Target, a DUF1795 domain-containing protein from Rhodospirillales: MPQTCRTLDFSIQLPDSWIDRSMVAWSAPPSGSPVVPNIMIAYDRPQAEEGLGAYVNRQLKDLIARARSFQLITRQDVMLAGRPAVELLFQWDGGAGPIKQRQIYSLLPDGRCITIVNTARLTEFADADAQFMQILNSFAWPSPAGTGA

Starting design, a 93-residue minibinder: MTANEQLANTSHIYQLSTFAQIMPTGAVFAAIERAIDSLERRADPPVQRVLREVYRIFLPVAREEDDDRRDAGLDELKERLAALFADIRRAAQ

Predicted complex (target, then binder):
């Protein structure tokens, strides 16, 4: 039975000038390969006045130039828990064989881009994807702090 | 540390290194460094020895500004980690 995962056990207030260096990752139990189904979430800052679509186009250009045997499967506009997002689905040779990844990009109110990446070996992705989609469907933005205060 | 825990943590470092090839940010490289350090402190001596070599490979990669050289260094790191993964599995039989 799946359960809600809360990634933070606390809240803290930080100076405005401090830089968030965080990312999070979860993976399936180990198997016969160093690659197992996994989800990683990280952040980046788009260039000044760079919208979500332009940011994703620049990321995709970099991927095409750098990722071995890169093949784009789909690019489409989607919604992530009610906010605009862009989905890339692609495969490339990660070194231990071909892998398939889904990247979901969305802009945060503070100007950062959050990126959620589902990864599995190409031969395992279809089986893992039912779980990936359940995880993505459970995604929720944090509630506004101080609502009604 | 159990063989299964060492496998899981070796896989994690490998997968973070793959992630760095698509998203080479300081936060991702910091996560790789923390994961290497954490496993090295807890692993069995043969695994610790390899992780010290992994760390030596990692340091110049984290500072590399050229995309192609950085990706090649990440490939080298991943090859060593995959070899470590296989060694741990074999020893656990």
């Amino acid at each position: 039975m799946p359960q809600t995962c809360r990634t933070l056990d606390f809240s803290i207030q930080l100076p405005d000038s401090w830089i968030d260096r965080s990312m999070v990752a979860w993976s399936a139990p180990p198997s016969g390969s160093p690659v197992v189904p996994n989800i990683m979430i990280a952040y980046d800052r788009p260039q000044a006045e760079e919208g979500l679509g332009a940011y994703v186009n620049r990321q995709l250009k970099d991927l095409i130039a750098r990722a071995r045997s890169f093949q784009l499967i789909t690019r489409q506009d989607v919604m992530l828990a009610g906010r605009p997002a862009v989905e890339l689905l692609f495969q490339w040779d990660g070194g231990a064989g071909p892998i398939k990844q889904r990247q979901i990009y969305s802009l945060l109110p503070d100007g950062r881009c959050i990126t959620i990446v589902n990864t599995a070996r190409l031969t395992e992705f279809a089986d893992a994807d039912a779980q990936f989609m359940q995880i993505l469907n459970s995604f929720a933005w944090p509630s506004p702090a101080g609502t009604g205060a | 540390m159990t063989a299964n825990e060492q496998l899981a943590n070796t896989s994690h470092i490998y997968q973070l290194s793959t992630f760095a090839q698509i998203m080479p940010t300081g936060a991702v490289f910091a996560a790789i460094e923390r994961a290497i350090d954490s496993l090295e402190r807890r692993a069995d001596p043969p695994v610790q020895r390899v992780l010290r070599e992994v760390y030596r490979i990692f340091l110049p990669v984290a500072r590399e500004e050229d995309d192609d050289r950085r990706d090649a260094g990440l490939d080298e790191l991943k090859e060593r980690l995959a070899a470590l993964f296989a060694d741990i599995r074999r020893a656990a039989q």

The site centers on target strands carrying M40, A42, W92 and V117, bordered by target loops at R21–M23, P30–V36 and G94–A96 and a helix bearing L63 and R66. Binder helix 1 lies across it, flanked by helices 2 and 4. All structures and binding outcomes here are computed, not measured. Below, residues belong to the binder unless marked as the target's.

## Variant 1

In helix 1, A8 touches target P30, Q21 meets target R66 and W92, and I22 nestles among target L63, W92 and V117. What is the binding outcome of A8F, Q21E and I22Y?

Result: A large predicted reduction, with no reliable bound arrangement. The new rings may crowd the interface, though no mutation is tested alone.

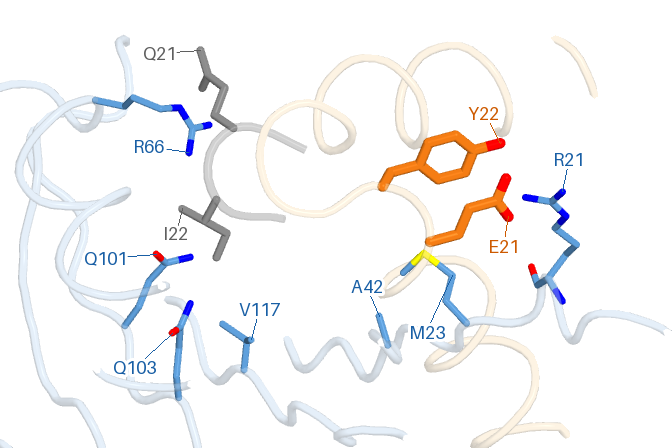
Q21E and I22Y overlaid on the earlier pose near target R66 and V117, with old side chains gray, new ones orange and target residues blue. The close-ups each come from a single predicted structure, whose polar contacts are dashed; only those that persist from model to model count as bonds in the text.

## Variant 2

L7 rests on target P30, L16 on target M23 and M40, and helix 4's F85 on target S33 and P34. Do L7F, L16M and F85L improve, impair or maintain binding?

Result: They likely impair it greatly. F7 adds target G32, but M16 loses target M23 and L85 loses target S33. Thinner packing may be responsible.

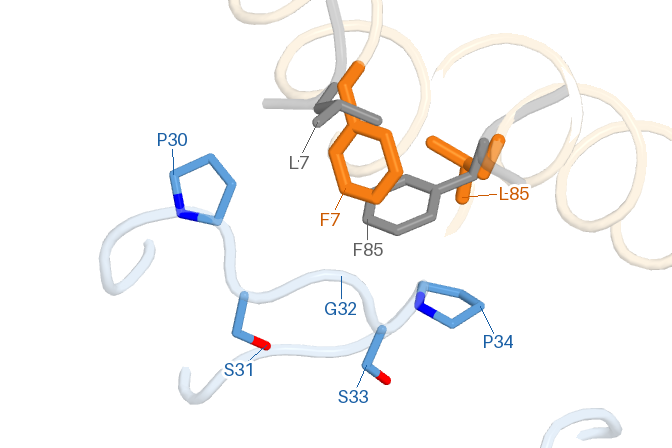
F85L and L7F beside target P30 through P34.

## Variant 3

N4, early in helix 1, grazes target P30. What does N4K do to the interaction?

Result: Nothing notable; it is predicted to hold. Lysine also just brushes that proline, suggesting a peripheral position. The starting design is retained.

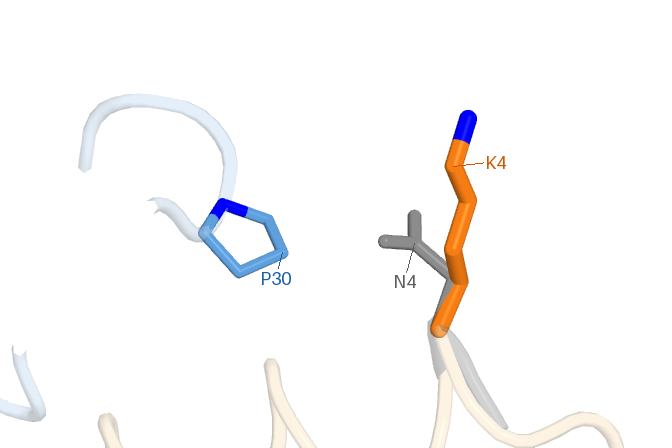
N4K beside target P30.

## Variant 4

L16 contacts target M23 and M40, helix 4's R70 sits near the likewise positive target R66, and F85 covers target S33 and P34. Will L16E, R70F and F85Y let the binder engage more strongly?

Result: No, far less strongly in the prediction, which finds no dependable pose. Burying glutamate against methionines is a plausible cause, though the other mutations may contribute.

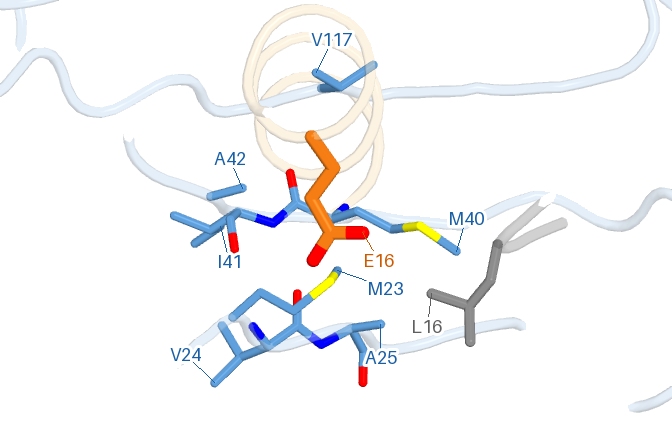
L16E overlaid on the earlier pose near target M23 and M40.

## Variant 5

Y14 lies against target P34 and V35 and hydrogen-bonds to the target backbone at G94 and A96. F19 covers target M23, M40, A42 and V117, while the binder's own M23, in a loop, meets target A42, Y43 and T115. How do Y14H, F19E and M23E change affinity?

Result: They probably lower it sharply, and no convincing complex is modelled. Charges replacing greasy side chains likely suit this nonpolar surface poorly.

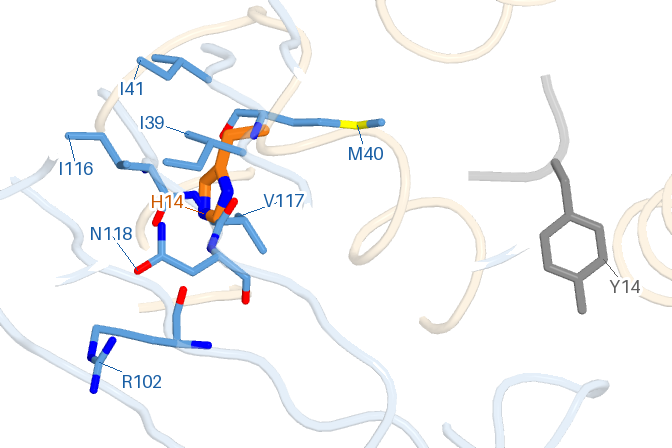
Y14H overlaid on the earlier pose, with target M40, I41 and V117.

## Variant 6

F85 leans on target S33 and P34. Does F85H reduce affinity?

Result: No, predicted affinity stays about as it is. Histidine keeps both contacts, so another flat ring seems sufficient. The mutation is not carried forward.

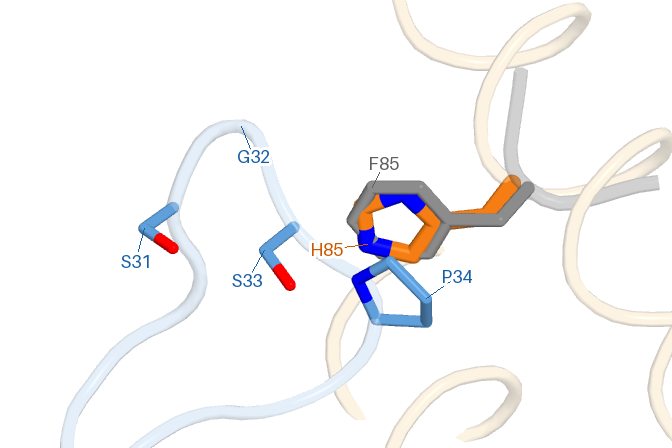
F85H beside target S33 and P34.

## Variant 7

S11, in helix 1, touches target P34 and hydrogen-bonds to its backbone. What is the binding outcome of S11H?

Result: A large computed reduction. Histidine adds packing and a backbone hydrogen bond at target V36, but Y14 and Q21 each lose a hydrogen bond, and F19 leaves target A42. The bulkier residue may shift the helix.

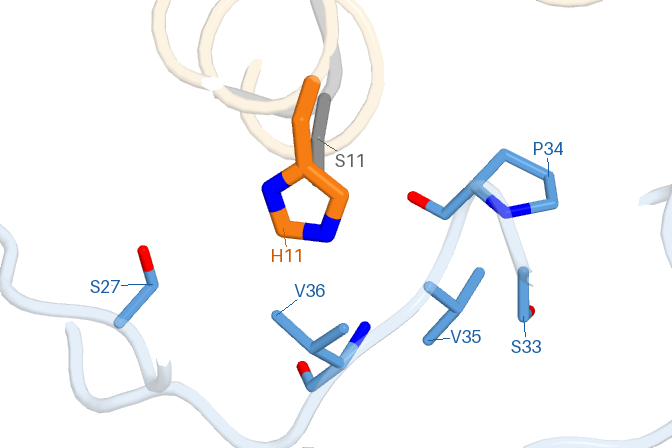
S11H beside target P34 and V36.

## Variant 8

D71, in helix 4, forms a salt bridge with target R66. Does D71N improve, impair or maintain binding?

Result: It likely improves it in the model, and joins the best design so far. Asparagine hydrogen-bonds to the backbone of target R66, plausibly because its amide can donate a hydrogen where aspartate cannot. Q15, I22 and P24 gain contacts with target S27, A67 and R66, respectively, while Q21 loses a hydrogen bond and binder M23 loses some packing.

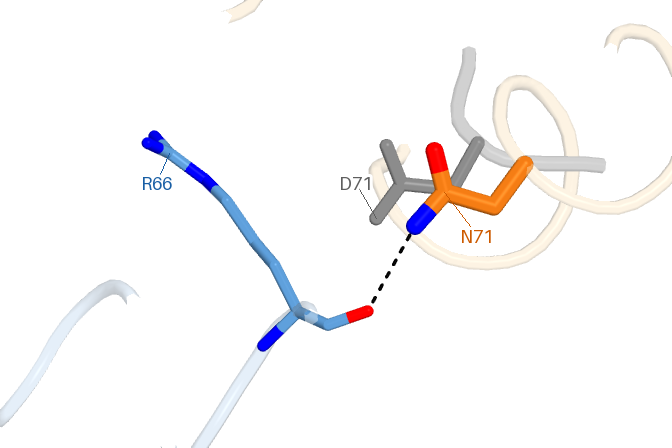
D71N beside target R66.

## Variant 9

L16 sits against target M23 and M40, the backbone of G26 in helix 2 hydrogen-bonds to target R21, and R89 in helix 4 touches target G32. What do L16E, G26Q and R89A do to the interaction?

Result: They are predicted to loosen it severely, leaving no trustworthy pose. Charge at position 16 is again a suspect, though not isolated.

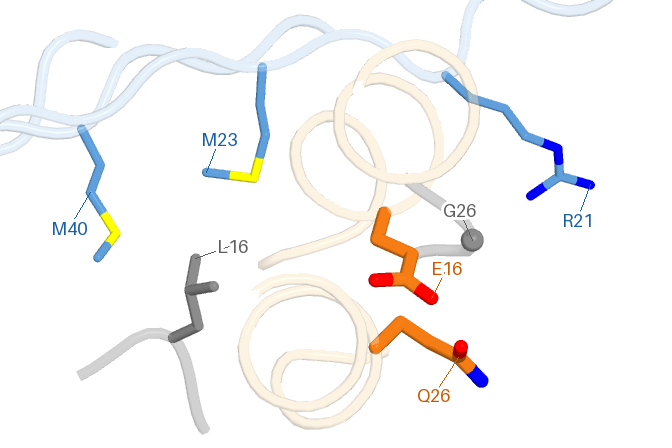
L16E and G26Q overlaid on the earlier pose near target R21, M23 and M40.

## Variant 10

N4 skims target P30, T18 rests on target W92, and binder M23 now scarcely reaches target A42. Will N4E, T18Q and M23R let the binder engage more strongly?

Result: Yes, more strongly by prediction, and all three join D71N in the best design so far. E4 settles against target P30, and R23 hydrogen-bonds to target T115. Q18 spans target W92, G94 and I99, hydrogen-bonding to that glycine's backbone. Longer reach may help, but the credit cannot be divided.

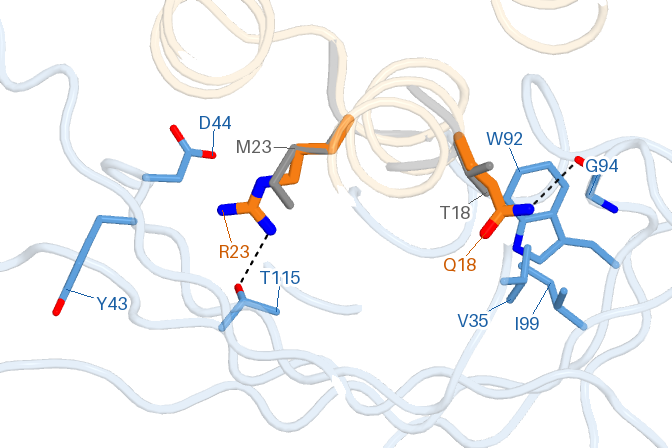
T18Q and M23R with target W92, G94, I99 and T115.

## Variant 11

I22 contacts target L63, A67 and W92, helix 4's D75 grazes target R68, and R89 meets target G32. How do I22V, D75L and R89F change affinity?

Result: They are expected to lower it. V22 keeps the same partners, L75 makes no lasting contact, and F89 adds target S31. Hydrogen bonds lost by Q15 and Q18 may contribute, but the responsible mutation is unclear.

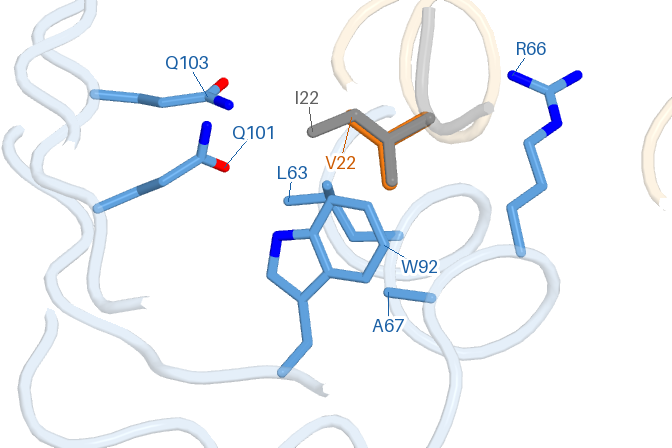
I22V among target L63, A67 and W92.

## Variant 12

Q18 touches target W92, G94 and I99 and hydrogen-bonds to the glycine's backbone. Does Q18I reduce affinity?

Result: No, modelled affinity is about unchanged. Isoleucine keeps only target W92, suggesting that glutamine's extra contacts are dispensable. Q18 stays.

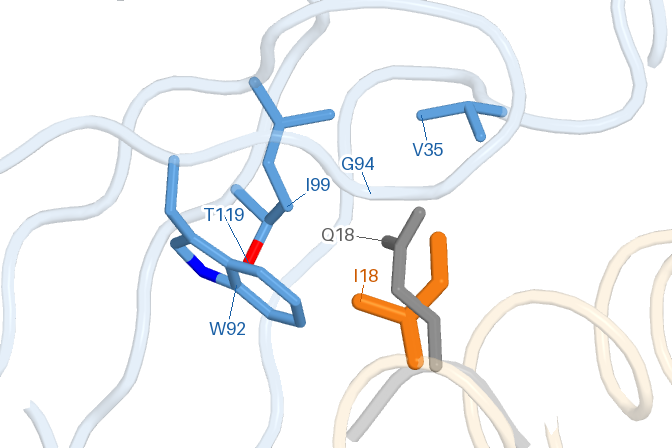
Q18I near target W92, G94 and I99.

## Variant 13

Y14, in helix 1, lies on target P34 and V35 and hydrogen-bonds to the backbone of target A96. What is the binding outcome of Y14R?

Result: A large predicted reduction, with no credible placement on the target. Flexible, charged arginine probably cannot replace a ring that bridges two target loops.

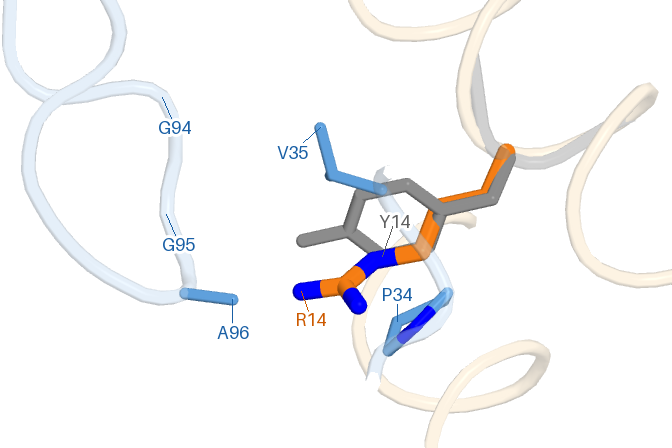
Y14R overlaid on the earlier pose near target P34, V35 and A96.

## Variant 14

L16 presses against target M23 and M40, while G26 and R34 in helix 2 only brush target R21. Do L16I, G26Q and R34N improve, impair or maintain binding?

Result: They likely impair it severely, and the modelled pose becomes uncertain. Isoleucine's branching may fit poorly, or position 26 may lack room for glutamine; these explanations remain unseparated.

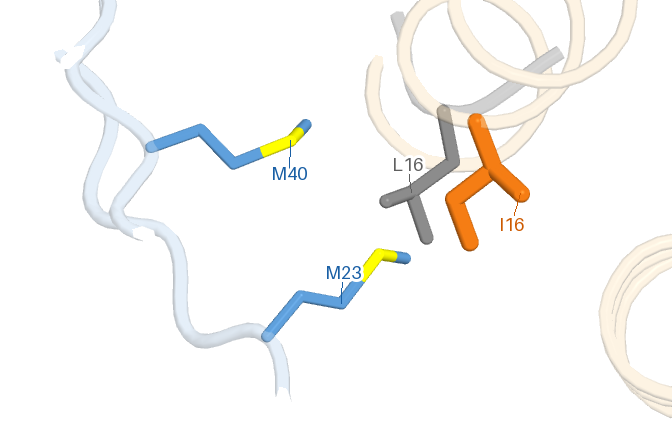
L16I beside target M23 and M40.

## Variant 15

Q18 lies across target W92, G94 and I99. What does Q18M do to the interaction?

Result: Nothing notable; it is expected to hold. Methionine keeps those neighbors and adds target V35 without hydrogen-bonding, again suggesting that the bond is optional. Q18 is retained.

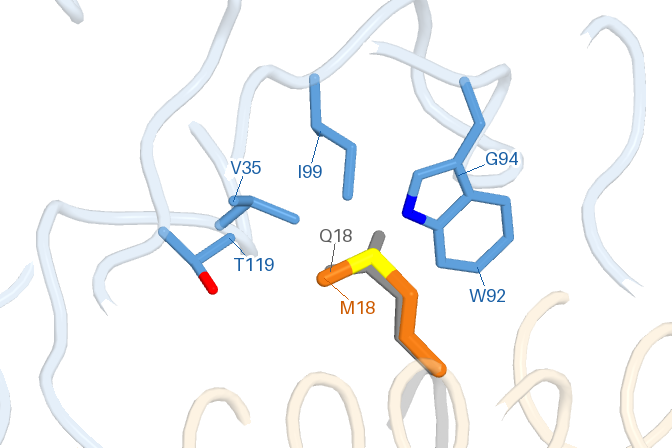
Q18M near target V35, W92 and I99.

## Variant 16

R89 rests against target G32. Will R89E let the binder engage more strongly?

Result: No, less strongly by prediction. Glutamate hardly reaches target G32, so arginine's length or charge may matter. Q15 also loses its hydrogen bond to target P34, but that loss is tolerated with Q18I and Q18M.

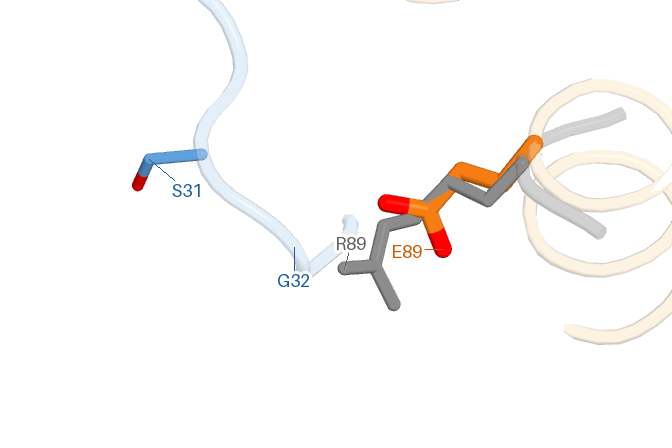
R89E beside target S31 and G32.

## What the predictions favor

The best design overall carries N4E, T18Q, M23R and D71N, and is predicted to bind better than the start: MTAEEQLANTSHIYQLSQFAQIRPTGAVFAAIERAIDSLERRADPPVQRVLREVYRIFLPVAREEDDDRRNAGLDELKERLAALFADIRRAAQ

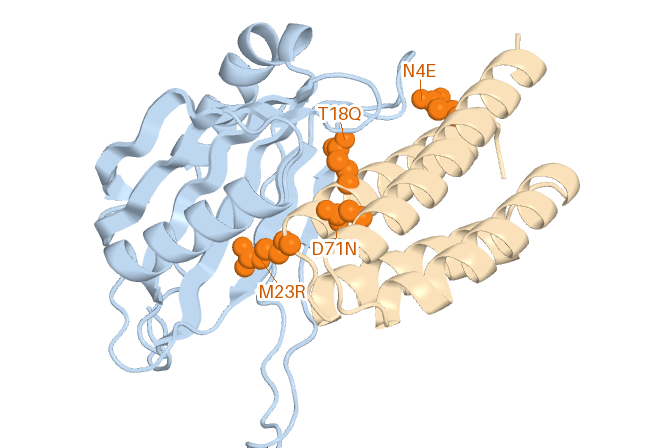
The final complex, with the target pale blue, the binder pale orange and the mutated side chains as orange spheres.

The predictions favor a nonpolar face on helix 1, with L16 and F19 over target M23 and M40, and I22 against target L63 and W92. Every variant altering that face fares worse, though always with other mutations present. Single mutations give firmer support to small S11, aromatic Y14, a neutral amide at 71 beside target R66, and arginine over glutamate at 89.

Position 18 accepts glutamine, isoleucine or methionine, and 85 accepts phenylalanine or histidine. E4 and R23 are supported only as a set with Q18. The predictions argue against acidic residues on the nonpolar face, bulk at 11, and trading the ring at 14 for a charge.